Target, Peptidase S24/S26A/S26B/S26C domain-containing protein (Bacteroidota): MQLIVQNESFFLHILTEIKAGHQVIIPSKGNSMLPFIRPGTDEIELSPIDNNSIRKRNIVLAKTDEGNYVIHRIEKIDGDVITLRGDGNLTTREYCKRSNISAEVTAILRKNRKIEKDNFRWLLHQNLWFSNPLLRRICLGIFRRLKN
Starting binder, a nanobody, with both chains numbered sequentially from their first residue: QVQLVESGGGLVQAGDSLRLSCAASGRSISDYPMGWFRQALGKEREFVAVITMTSTLTYYTDSVKGRFTISRDNAKNTVYLQMNSLKPEDTAVYYCARALYIIKDLYGTTLGVDYWGQGTQVTVSS

The predicted pose of the binder on its target:
Amino acid sequence: MQLIVQNESFFLHILTEIKAGHQVIIPSKGNSMLPFIRPGTDEIELSPIDNNSIRKRNIVLAKTDEGNYVIHRIEKIDGDVITLRGDGNLTTREYCKRSNISAEVTAILRKNRKIEKDNFRWLLHQNLWFSNPLLRRICLGIFRRLKN
Amino acid sequence: QVQLVESGGGLVQAGDSLRLSCAASGRSISDYPMGWFRQALGKEREFVAVITMTSTLTYYTDSVKGRFTISRDNAKNTVYLQMNSLKPEDTAVYYCARALYIIKDLYGTTLGVDYWGQGTQVTVSS
Repeated sequence: MQLIVQNESFFLHILTEIKAGHQVIIPSKGNSMLPFIRPGTDEIELSPIDNNSIRKRNIVLAKTDEGNYVIHRIEKIDGDVITLRGDGNLTTREYCKRSNISAEVTAILRKNRKIEKDNFRWLLHQNLWFSNPLLRRICLGIFRRLKN
Repeated sequence: QVQLVESGGGLVQAGDSLRLSCAASGRSISDYPMGWFRQALGKEREFVAVITMTSTLTYYTDSVKGRFTISRDNAKNTVYLQMNSLKPEDTAVYYCARALYIIKDLYGTTLGVDYWGQGTQVTVSS
């Protein structure tokens, strides 16, 4: 499969719509938010930032300090410095300024269901997903075996 | 790379039904939202309907809600538009579209389209 969309160009189009106050639904790509967001099966809803968006454990669209766009979970907020980590990442983290967070993931579309932030499974995963790299490795390994 | 070919258009009477098909070749559509647009003579191309890649959500322009139904069969790499209770105002060239993303605002829905079909003519006589 060819890469269809450049990371920066694709996200710049989306950011234009978000800045206009629109919601945008995109297909999910990549494995960095496994098991929560599943590439090839999930679409995600991106919404403009509101007063509740920049909080620990929310999932956001951000431009990292290295210049890449990611859709990752907020792990830590330390003033203006935001630590980001994909749910599927064992140790890798990204950092950005608060001002570089552009959208929040507010829904996942999966198998004829719209899963929103108030959903029981969303809240359960959000609050219980492991920080420990070994536990993540074990759980992701089990997840991949059950999906095959 | 991807080619979208519409079929099922034609001349019908008001009140009739038509089913449009859009067959994709070259590349899979399963990872993309898919939609239909239409263009009446002398008018701009307008959004008609979209279905998400998971078939979780559909959106329609107001003038077709309750009459048109979009569906998809990813195994056949095909998208459909069932058009019921057709009106002369529905007369247009109908285009299939593959989208990169769906845009929602206060007044409606549109798409960030990366590939267009060739179009199929639908003519509804009174």
No binding measurement stands behind anything said here: the structures and the effects of every mutation are computed predictions.

The starting design is the first baseline, and the first variant carries I102->L, in CDR3. One would expect this variant, compared with the baseline, to bind the target far more weakly. In the baseline, I102 rests its side chain against the target's I25, and its backbone hydrogen-bonds with the backbone of I25. With leucine there, the model no longer places the residue reliably, so neither contact can be counted on. Leucine is as greasy as isoleucine and the same size, differing only in shape, and the contacts do not show why that should cost so much. The baseline stays as it is.

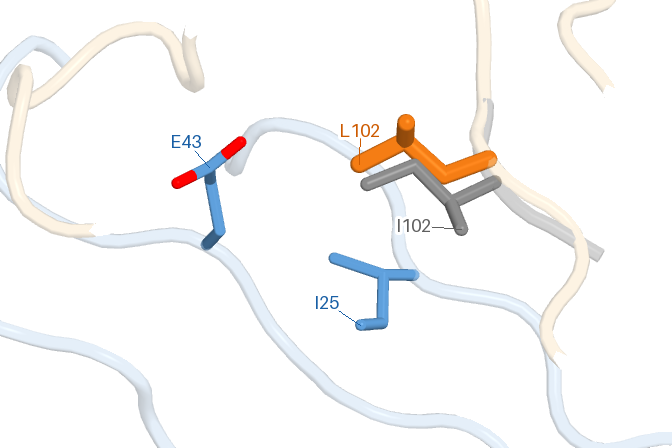
Close-up of I102->L near the target's I25 and E43, with the old side chain in gray, the new one in orange and the target's residues in blue. Dashes in these pictures mark polar contacts in a single prediction; the text follows the consensus of the predictions, so the two can differ.

The next variant changes the same CDR3 position, this time with I102->V. Introducing this mutation into the binder is predicted to lower its affinity for the target. The backbone pairing with the target's I25 survives, but the side-chain packing on I25 does not. Valine is one carbon smaller than isoleucine, so a likely reason is that it fills less of the space against I25. Other contacts shift too: the binder's T54 now touches R110, I103 reaches V24 and D105 hydrogen-bonds to H22, while T52 loses its contact with E43 and M53 its contact with P27. The gains do not appear to make up for the losses, and the baseline is kept.

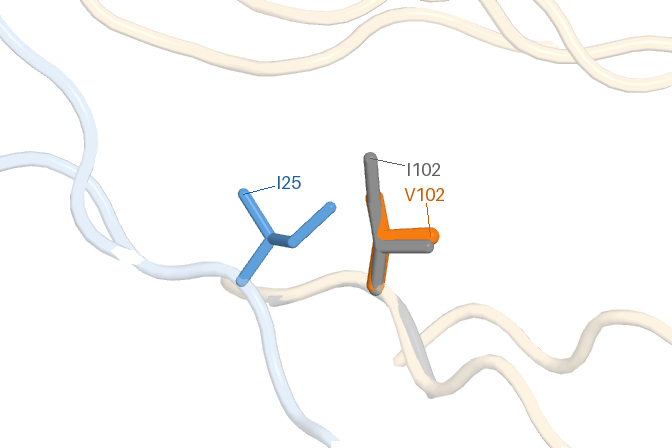
Close-up of I102->V beside the target's I25.

It is K104->S, two residues further along CDR3, whose consequences are reported here: binding is predicted to worsen. The baseline's K104 does two useful things. Its backbone pairs with the backbone of the target's Q23, and its positively charged side chain forms a salt bridge with E45. It also sits close to the target's K114, a like charge that should count against it. Serine keeps the backbone pairing but is short and uncharged, so the salt bridge goes. Losing that attraction is the probable cause, and it seems to outweigh any relief from moving a positive charge away from K114. Lysine stays in the baseline.

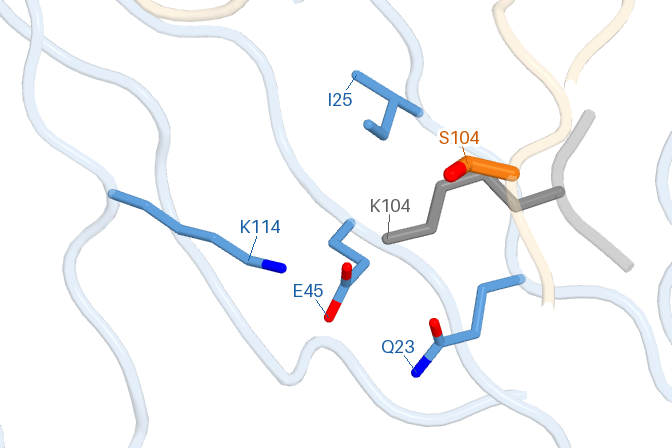
Close-up of K104->S with the target's Q23, I25, E45 and K114.

Back at position 102, the variant to consider is I102->Y. Against the baseline, one would expect it to bind the target more weakly. On its own contacts the tyrosine looks good: it keeps the backbone pairing and the packing on the target's I25, and adds packing and a hydrogen bond to E43. Elsewhere, the binder's D31 gains a salt bridge with K29, T54 touches T41 and I103 touches V24. What disappears is the backbone pairing between K104 and the target's Q23, along with the closeness of K104 to K114. Tyrosine is much bulkier than isoleucine, and one inference is that making room for it disturbs the neighboring stretch of CDR3. The baseline does not change.

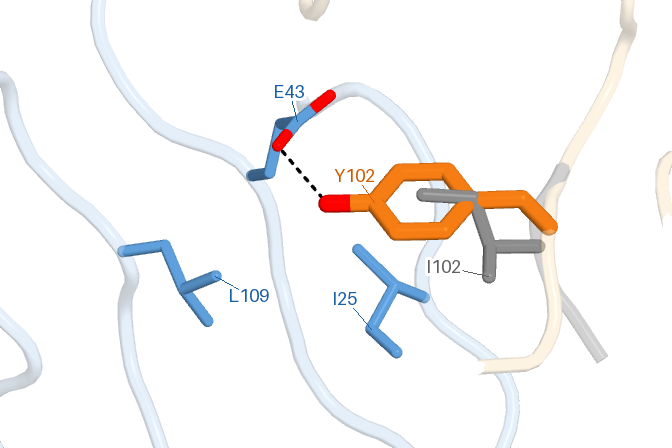
Close-up of I102->Y with the target's I25, E43 and L109.

A double variant follows, pairing R27->Q in CDR1 with I102->L in CDR3. Introducing the two mutations together is predicted to lower the binder's affinity for the target by a large margin. R27 has no steady contact with the target in the baseline, while I102 has its usual packing and backbone pairing with I25. In the variant, neither new residue is placed reliably. I102->L alone is already predicted to be about this damaging, so it may be enough to account for the result; what R27->Q adds, if anything, cannot be separated out. Neither mutation is carried forward.

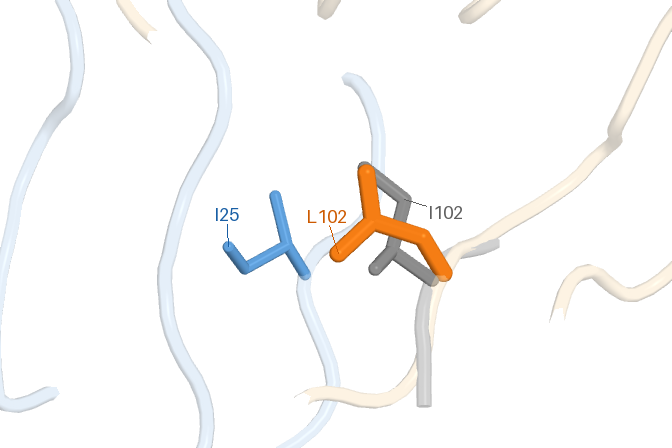
Close-up of I102->L, from the variant that also carries R27->Q, beside the target's I25.

It is Y32->T, in CDR1, whose consequences come next: binding is predicted to hold at about the baseline's level. Tyrosine 32 makes no steady contact with the target, and neither does the threonine that replaces it. This is a big change in side chain, from a large aromatic ring to a small polar group, but it happens where the target is not being gripped, which probably explains the small effect. The baseline keeps its tyrosine.

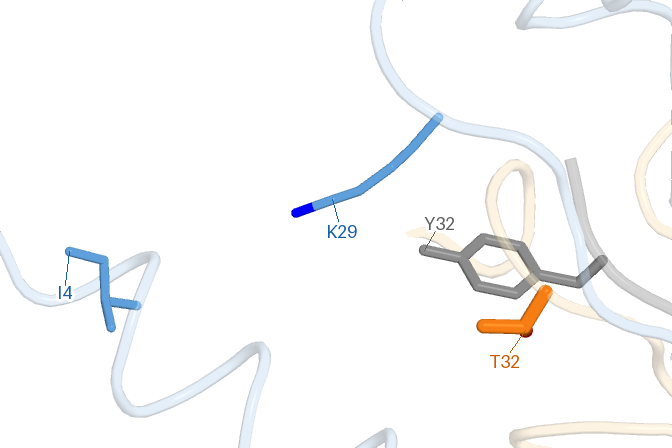
Close-up of Y32->T, with the target's I4 and K29 drawn.

The next variant combines M53->W in CDR2 with I103->V in CDR3. One would expect it, compared with the baseline, to bind the target more tightly. M53 packs on the target's P27, D42 and E43, and its backbone hydrogen-bonds to E43. The tryptophan still packs on P27 and E43, but the contact with D42 and the backbone hydrogen bond are no longer seen. At 103, valine touches the same two target residues as isoleucine did, E17 and H22. Tryptophan's broad aromatic surface may suit P27, but the contact list by itself does not show a gain, and the two mutations are not tested apart, so neither can claim the credit. Both are carried forward into a new baseline.

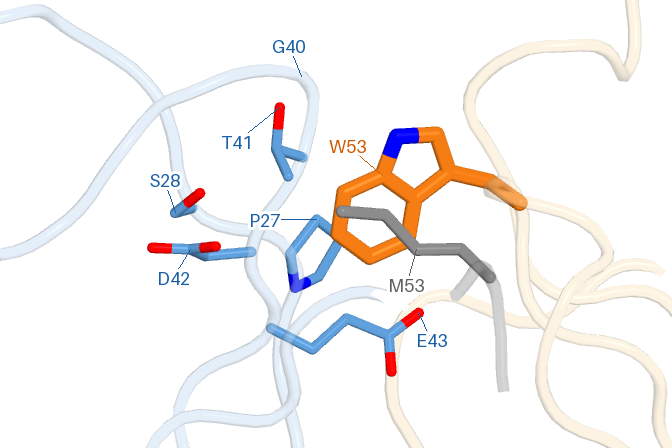
Close-up of M53->W, from the variant that also carries I103->V, with the target's P27, S28, G40, T41, D42 and E43.

On that new baseline, the mutation is L100->F, near the start of the CDR3 contact region. Introducing it is predicted to lower the binder's affinity for the target. L100 packs its side chain against the target's F10. Phenylalanine, although also hydrophobic, only grazes F10 and I4. A ring next to a ring might sound attractive, but the bulkier side chain seems not to settle as closely here as leucine does. Leucine remains in the baseline.

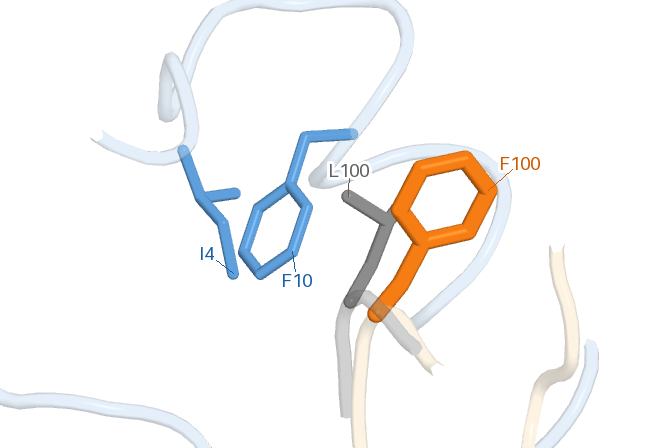
Close-up of L100->F with the target's I4 and F10.

It is L106->R, also in CDR3, whose consequences are reported now: binding is predicted to stay about where it was. L106 has no steady contact with the target, and the arginine finds none either. The swap exchanges a greasy side chain for a long, positively charged one, yet with no target residue within reach there is probably little for that charge to act on. The baseline is left alone.

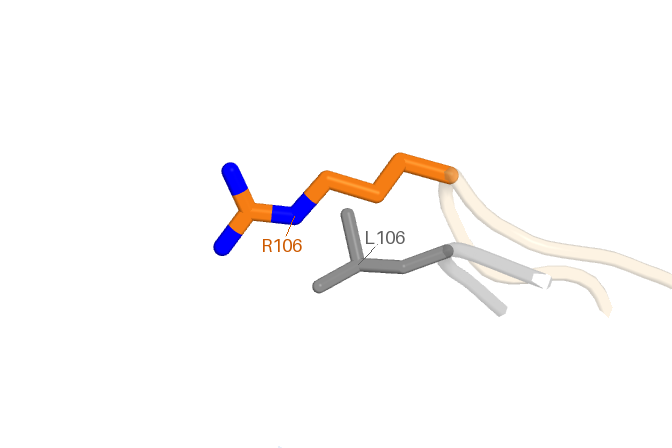
Close-up of L106->R, where no target residue is close enough to be drawn.

The variant after that carries Y101->R, in the middle of CDR3. Set against the baseline, one would expect it to bind the target far more weakly. Y101 is one of the busier residues of the interface, packing on the target's H13, I14, E17 and V24. With arginine in its place, the model gives no dependable position for the residue. Arginine could in principle be drawn to the negative charge of E17, but it lacks tyrosine's aromatic ring and brings a charge close to the hydrophobic I14 and V24, which is the likelier root of the loss. Tyrosine stays.

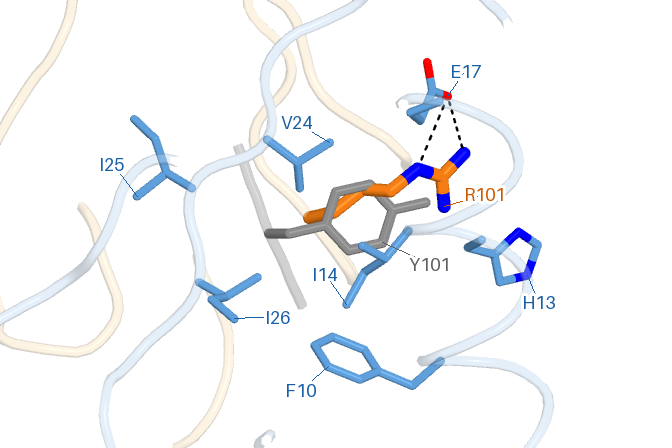
Close-up of Y101->R with the target's F10, H13, I14, E17, V24, I25 and I26.

At the far end of the CDR3 contacts, the mutation is D105->K. Introducing it is predicted to raise the binder's affinity for the target. Aspartate 105 packs on the target's H22, and so does the lysine, so the listed contact is the same before and after. What changes is the charge, from negative to positive, and the side chain's length. Either could matter, but the contacts do not say which, and the reason is best left open. D105->K joins M53->W and I103->V in the baseline.

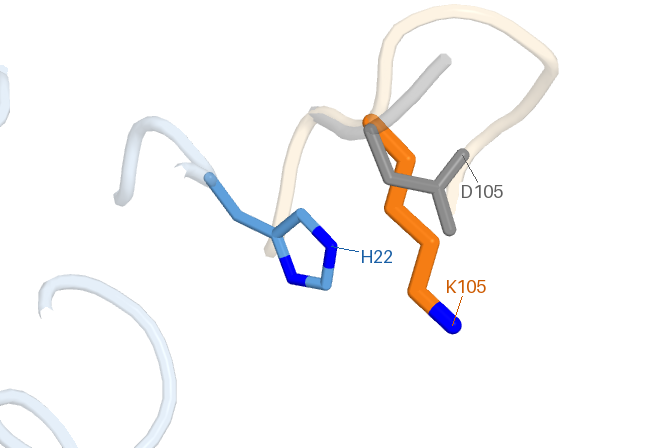
Close-up of D105->K beside the target's H22.

It is T52->S, in CDR2, whose consequences are described next: binding is predicted to be roughly unchanged. T52 packs against the target's E43. Serine lacks threonine's extra methyl group and, in the model, hydrogen-bonds to E43 instead of packing on it. The two kinds of contact appear to be worth about the same here, which would fit the flat result. Threonine is retained.

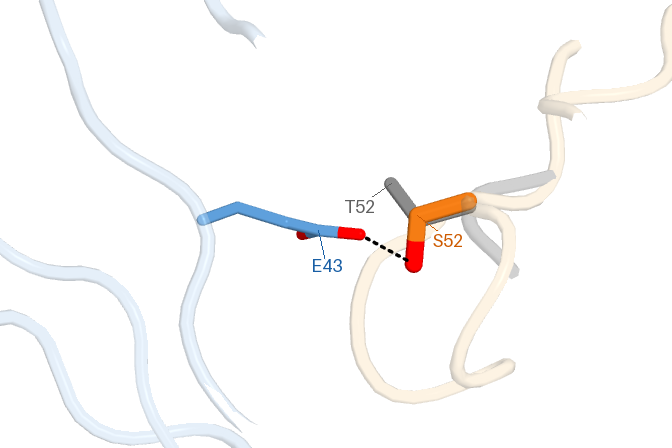
Close-up of T52->S beside the target's E43.

The same CDR2 position is then given a greasier side chain, T52->I. One would expect this variant to bind the target about as tightly as the baseline does. Isoleucine packs on E43 just as threonine did, though the binder's T56 loses its contact with the target's K111. Isoleucine adds bulk but cannot hydrogen-bond through its side chain, and neither property seems to count for much at this spot. The baseline again keeps its threonine.

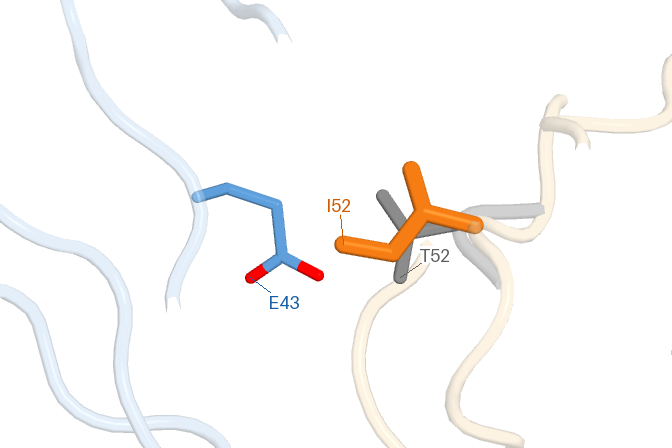
Close-up of T52->I beside the target's E43.

Next comes Y115->E, late in CDR3. Introducing this mutation is predicted to leave the binder's affinity for the target about the same. Neither the tyrosine nor the glutamate makes steady contact with the target, so the change from an aromatic to a negatively charged side chain probably goes largely unfelt. It is not carried forward.

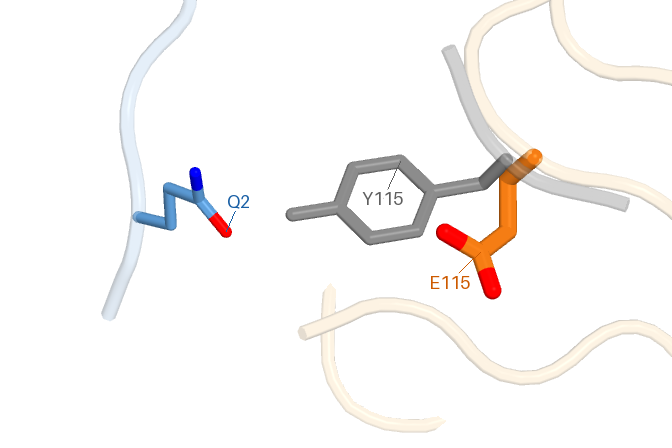
Close-up of Y115->E, with the target's Q2 drawn.

It is P33->A, in CDR1, whose consequences are reported here: binding is predicted to improve by a large margin. Neither proline nor alanine at 33 steadily touches the target, so any benefit must be indirect. Contacts in CDR2 do change. W53 now also packs on the target's I25, and T54 hydrogen-bonds to E43 through both its backbone and its side chain. In exchange, T52 loses its packing on E43, T56 its contact with K111 and Y101 its contact with F10. Alanine is smaller and lacks the ring that restricts proline's backbone, which may let the nearby loops settle differently, though the contacts cannot confirm this. P33->A is added to the baseline, alongside M53->W, I103->V and D105->K.

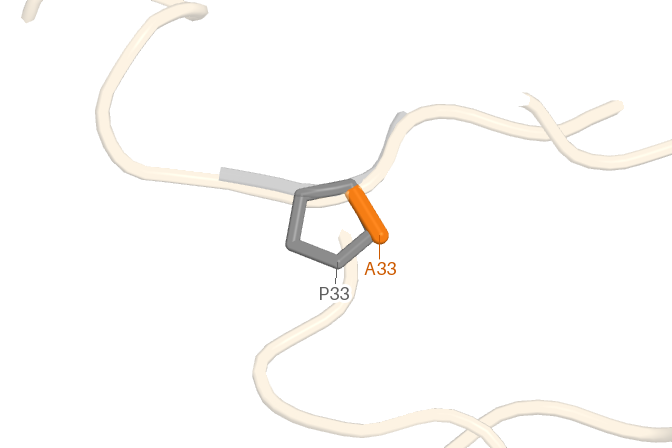
Close-up of P33->A, where no target residue is close enough to be drawn.

Position 102 is revisited with the largest side chain of all, I102->W. One would expect this variant, compared with the baseline, to bind the target far more weakly. Tryptophan holds on to both the backbone pairing with the target's I25 and the packing on it. The binder's T56 gains a contact with K111 and Y101 one with F10, but Y59 loses its packing on I25. A plausible reading is that so large a side chain crowds Y59 away from a surface the two residues share. Isoleucine is kept.

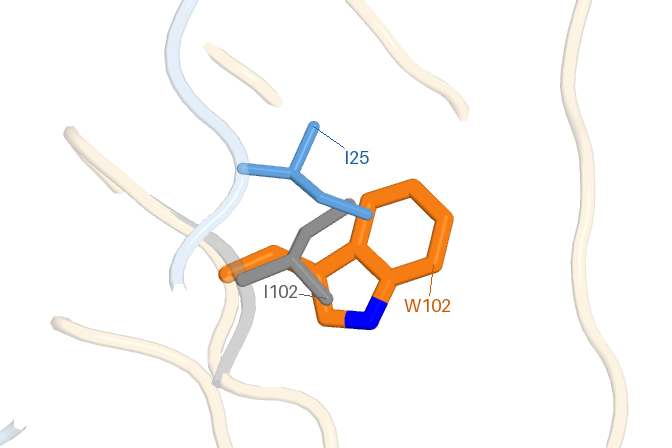
Close-up of I102->W beside the target's I25.

The last variant joins D31->S in CDR1 with Y101->K in CDR3. Introducing the pair is predicted to lower the binder's affinity for the target severely. D31 only skims the target's Q2 and L3, whereas Y101 packs on H13, I14 and V24. Neither replacement is placed reliably. Lysine, like the arginine tried earlier at 101, swaps an aromatic ring for a positive charge beside hydrophobic residues, and that may be the larger part of the damage, but D31->S is not tested alone and its share is unknown. Neither mutation is adopted.

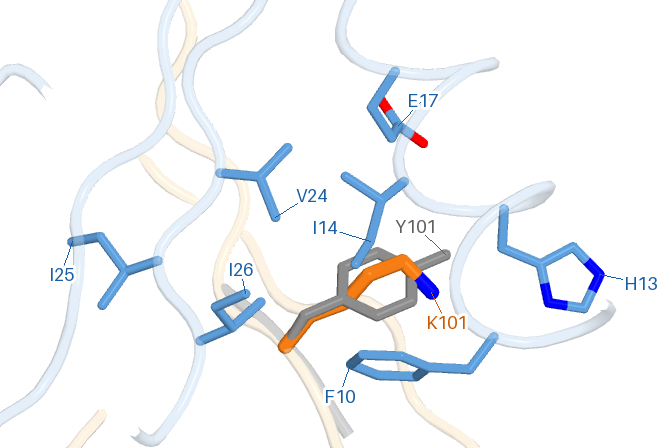
Close-up of Y101->K, from the variant that also carries D31->S, with the target's F10, H13, I14, E17, V24, I25 and I26.

The best design overall is therefore the baseline that carries P33->A, M53->W, I103->V and D105->K, predicted to bind far more tightly than the starting design.
Final binder: QVQLVESGGGLVQAGDSLRLSCAASGRSISDYAMGWFRQALGKEREFVAVITWTSTLTYYTDSVKGRFTISRDNAKNTVYLQMNSLKPEDTAVYYCARALYIVKKLYGTTLGVDYWGQGTQVTVSS

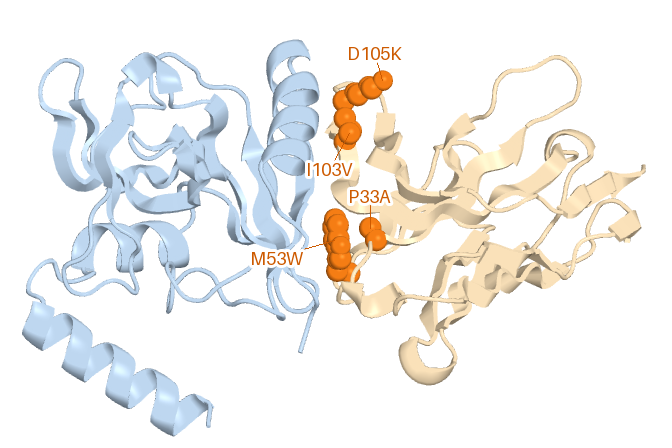
The whole final complex, with the target in pale blue, the binder in pale orange and the side chains that differ from the start as orange spheres.

What the predictions favor on this target is a snug, mostly hydrophobic CDR3 laid along the strand from Q23 to I25, with CDR2 reaching over to P27 and E43. Position 102 is the most demanding: it wants isoleucine against I25, since valine, leucine, tyrosine and tryptophan are all predicted to be worse, even when the contacts with I25 survive. Position 101 wants tyrosine's aromatic ring against H13, I14 and V24; arginine there is predicted to be very costly, and lysine appears no better. Position 100 favors leucine over phenylalanine against F10.

Lysine is favored over serine at 104. Its salt bridge with E45 is the likely reason in the starting design, though the final model shows it packing on I25 instead, so that explanation is tentative. At 105, lysine is favored over aspartate beside H22, for reasons the contacts leave open. Tryptophan at 53 and valine at 103 are worth keeping as a pair, because their separate effects are unknown. In the final model the tryptophan covers I25, I26, P27 and E43.

T54, L57 and Y59 also touch the target in the final model, through E43, L109 and I25 respectively, but none of them is varied, so their preferences remain untested. Position 52 is forgiving, accepting threonine, serine or isoleucine with little predicted change, and so are 32, 106 and 115, which do not steadily touch the target. Lack of contact is no guarantee of a small effect, however: alanine instead of proline at 33 brings a large predicted gain without touching the target at all. The main things to avoid are a positive charge at 101 and any swap at 102 that trades isoleucine's fit for more bulk or less.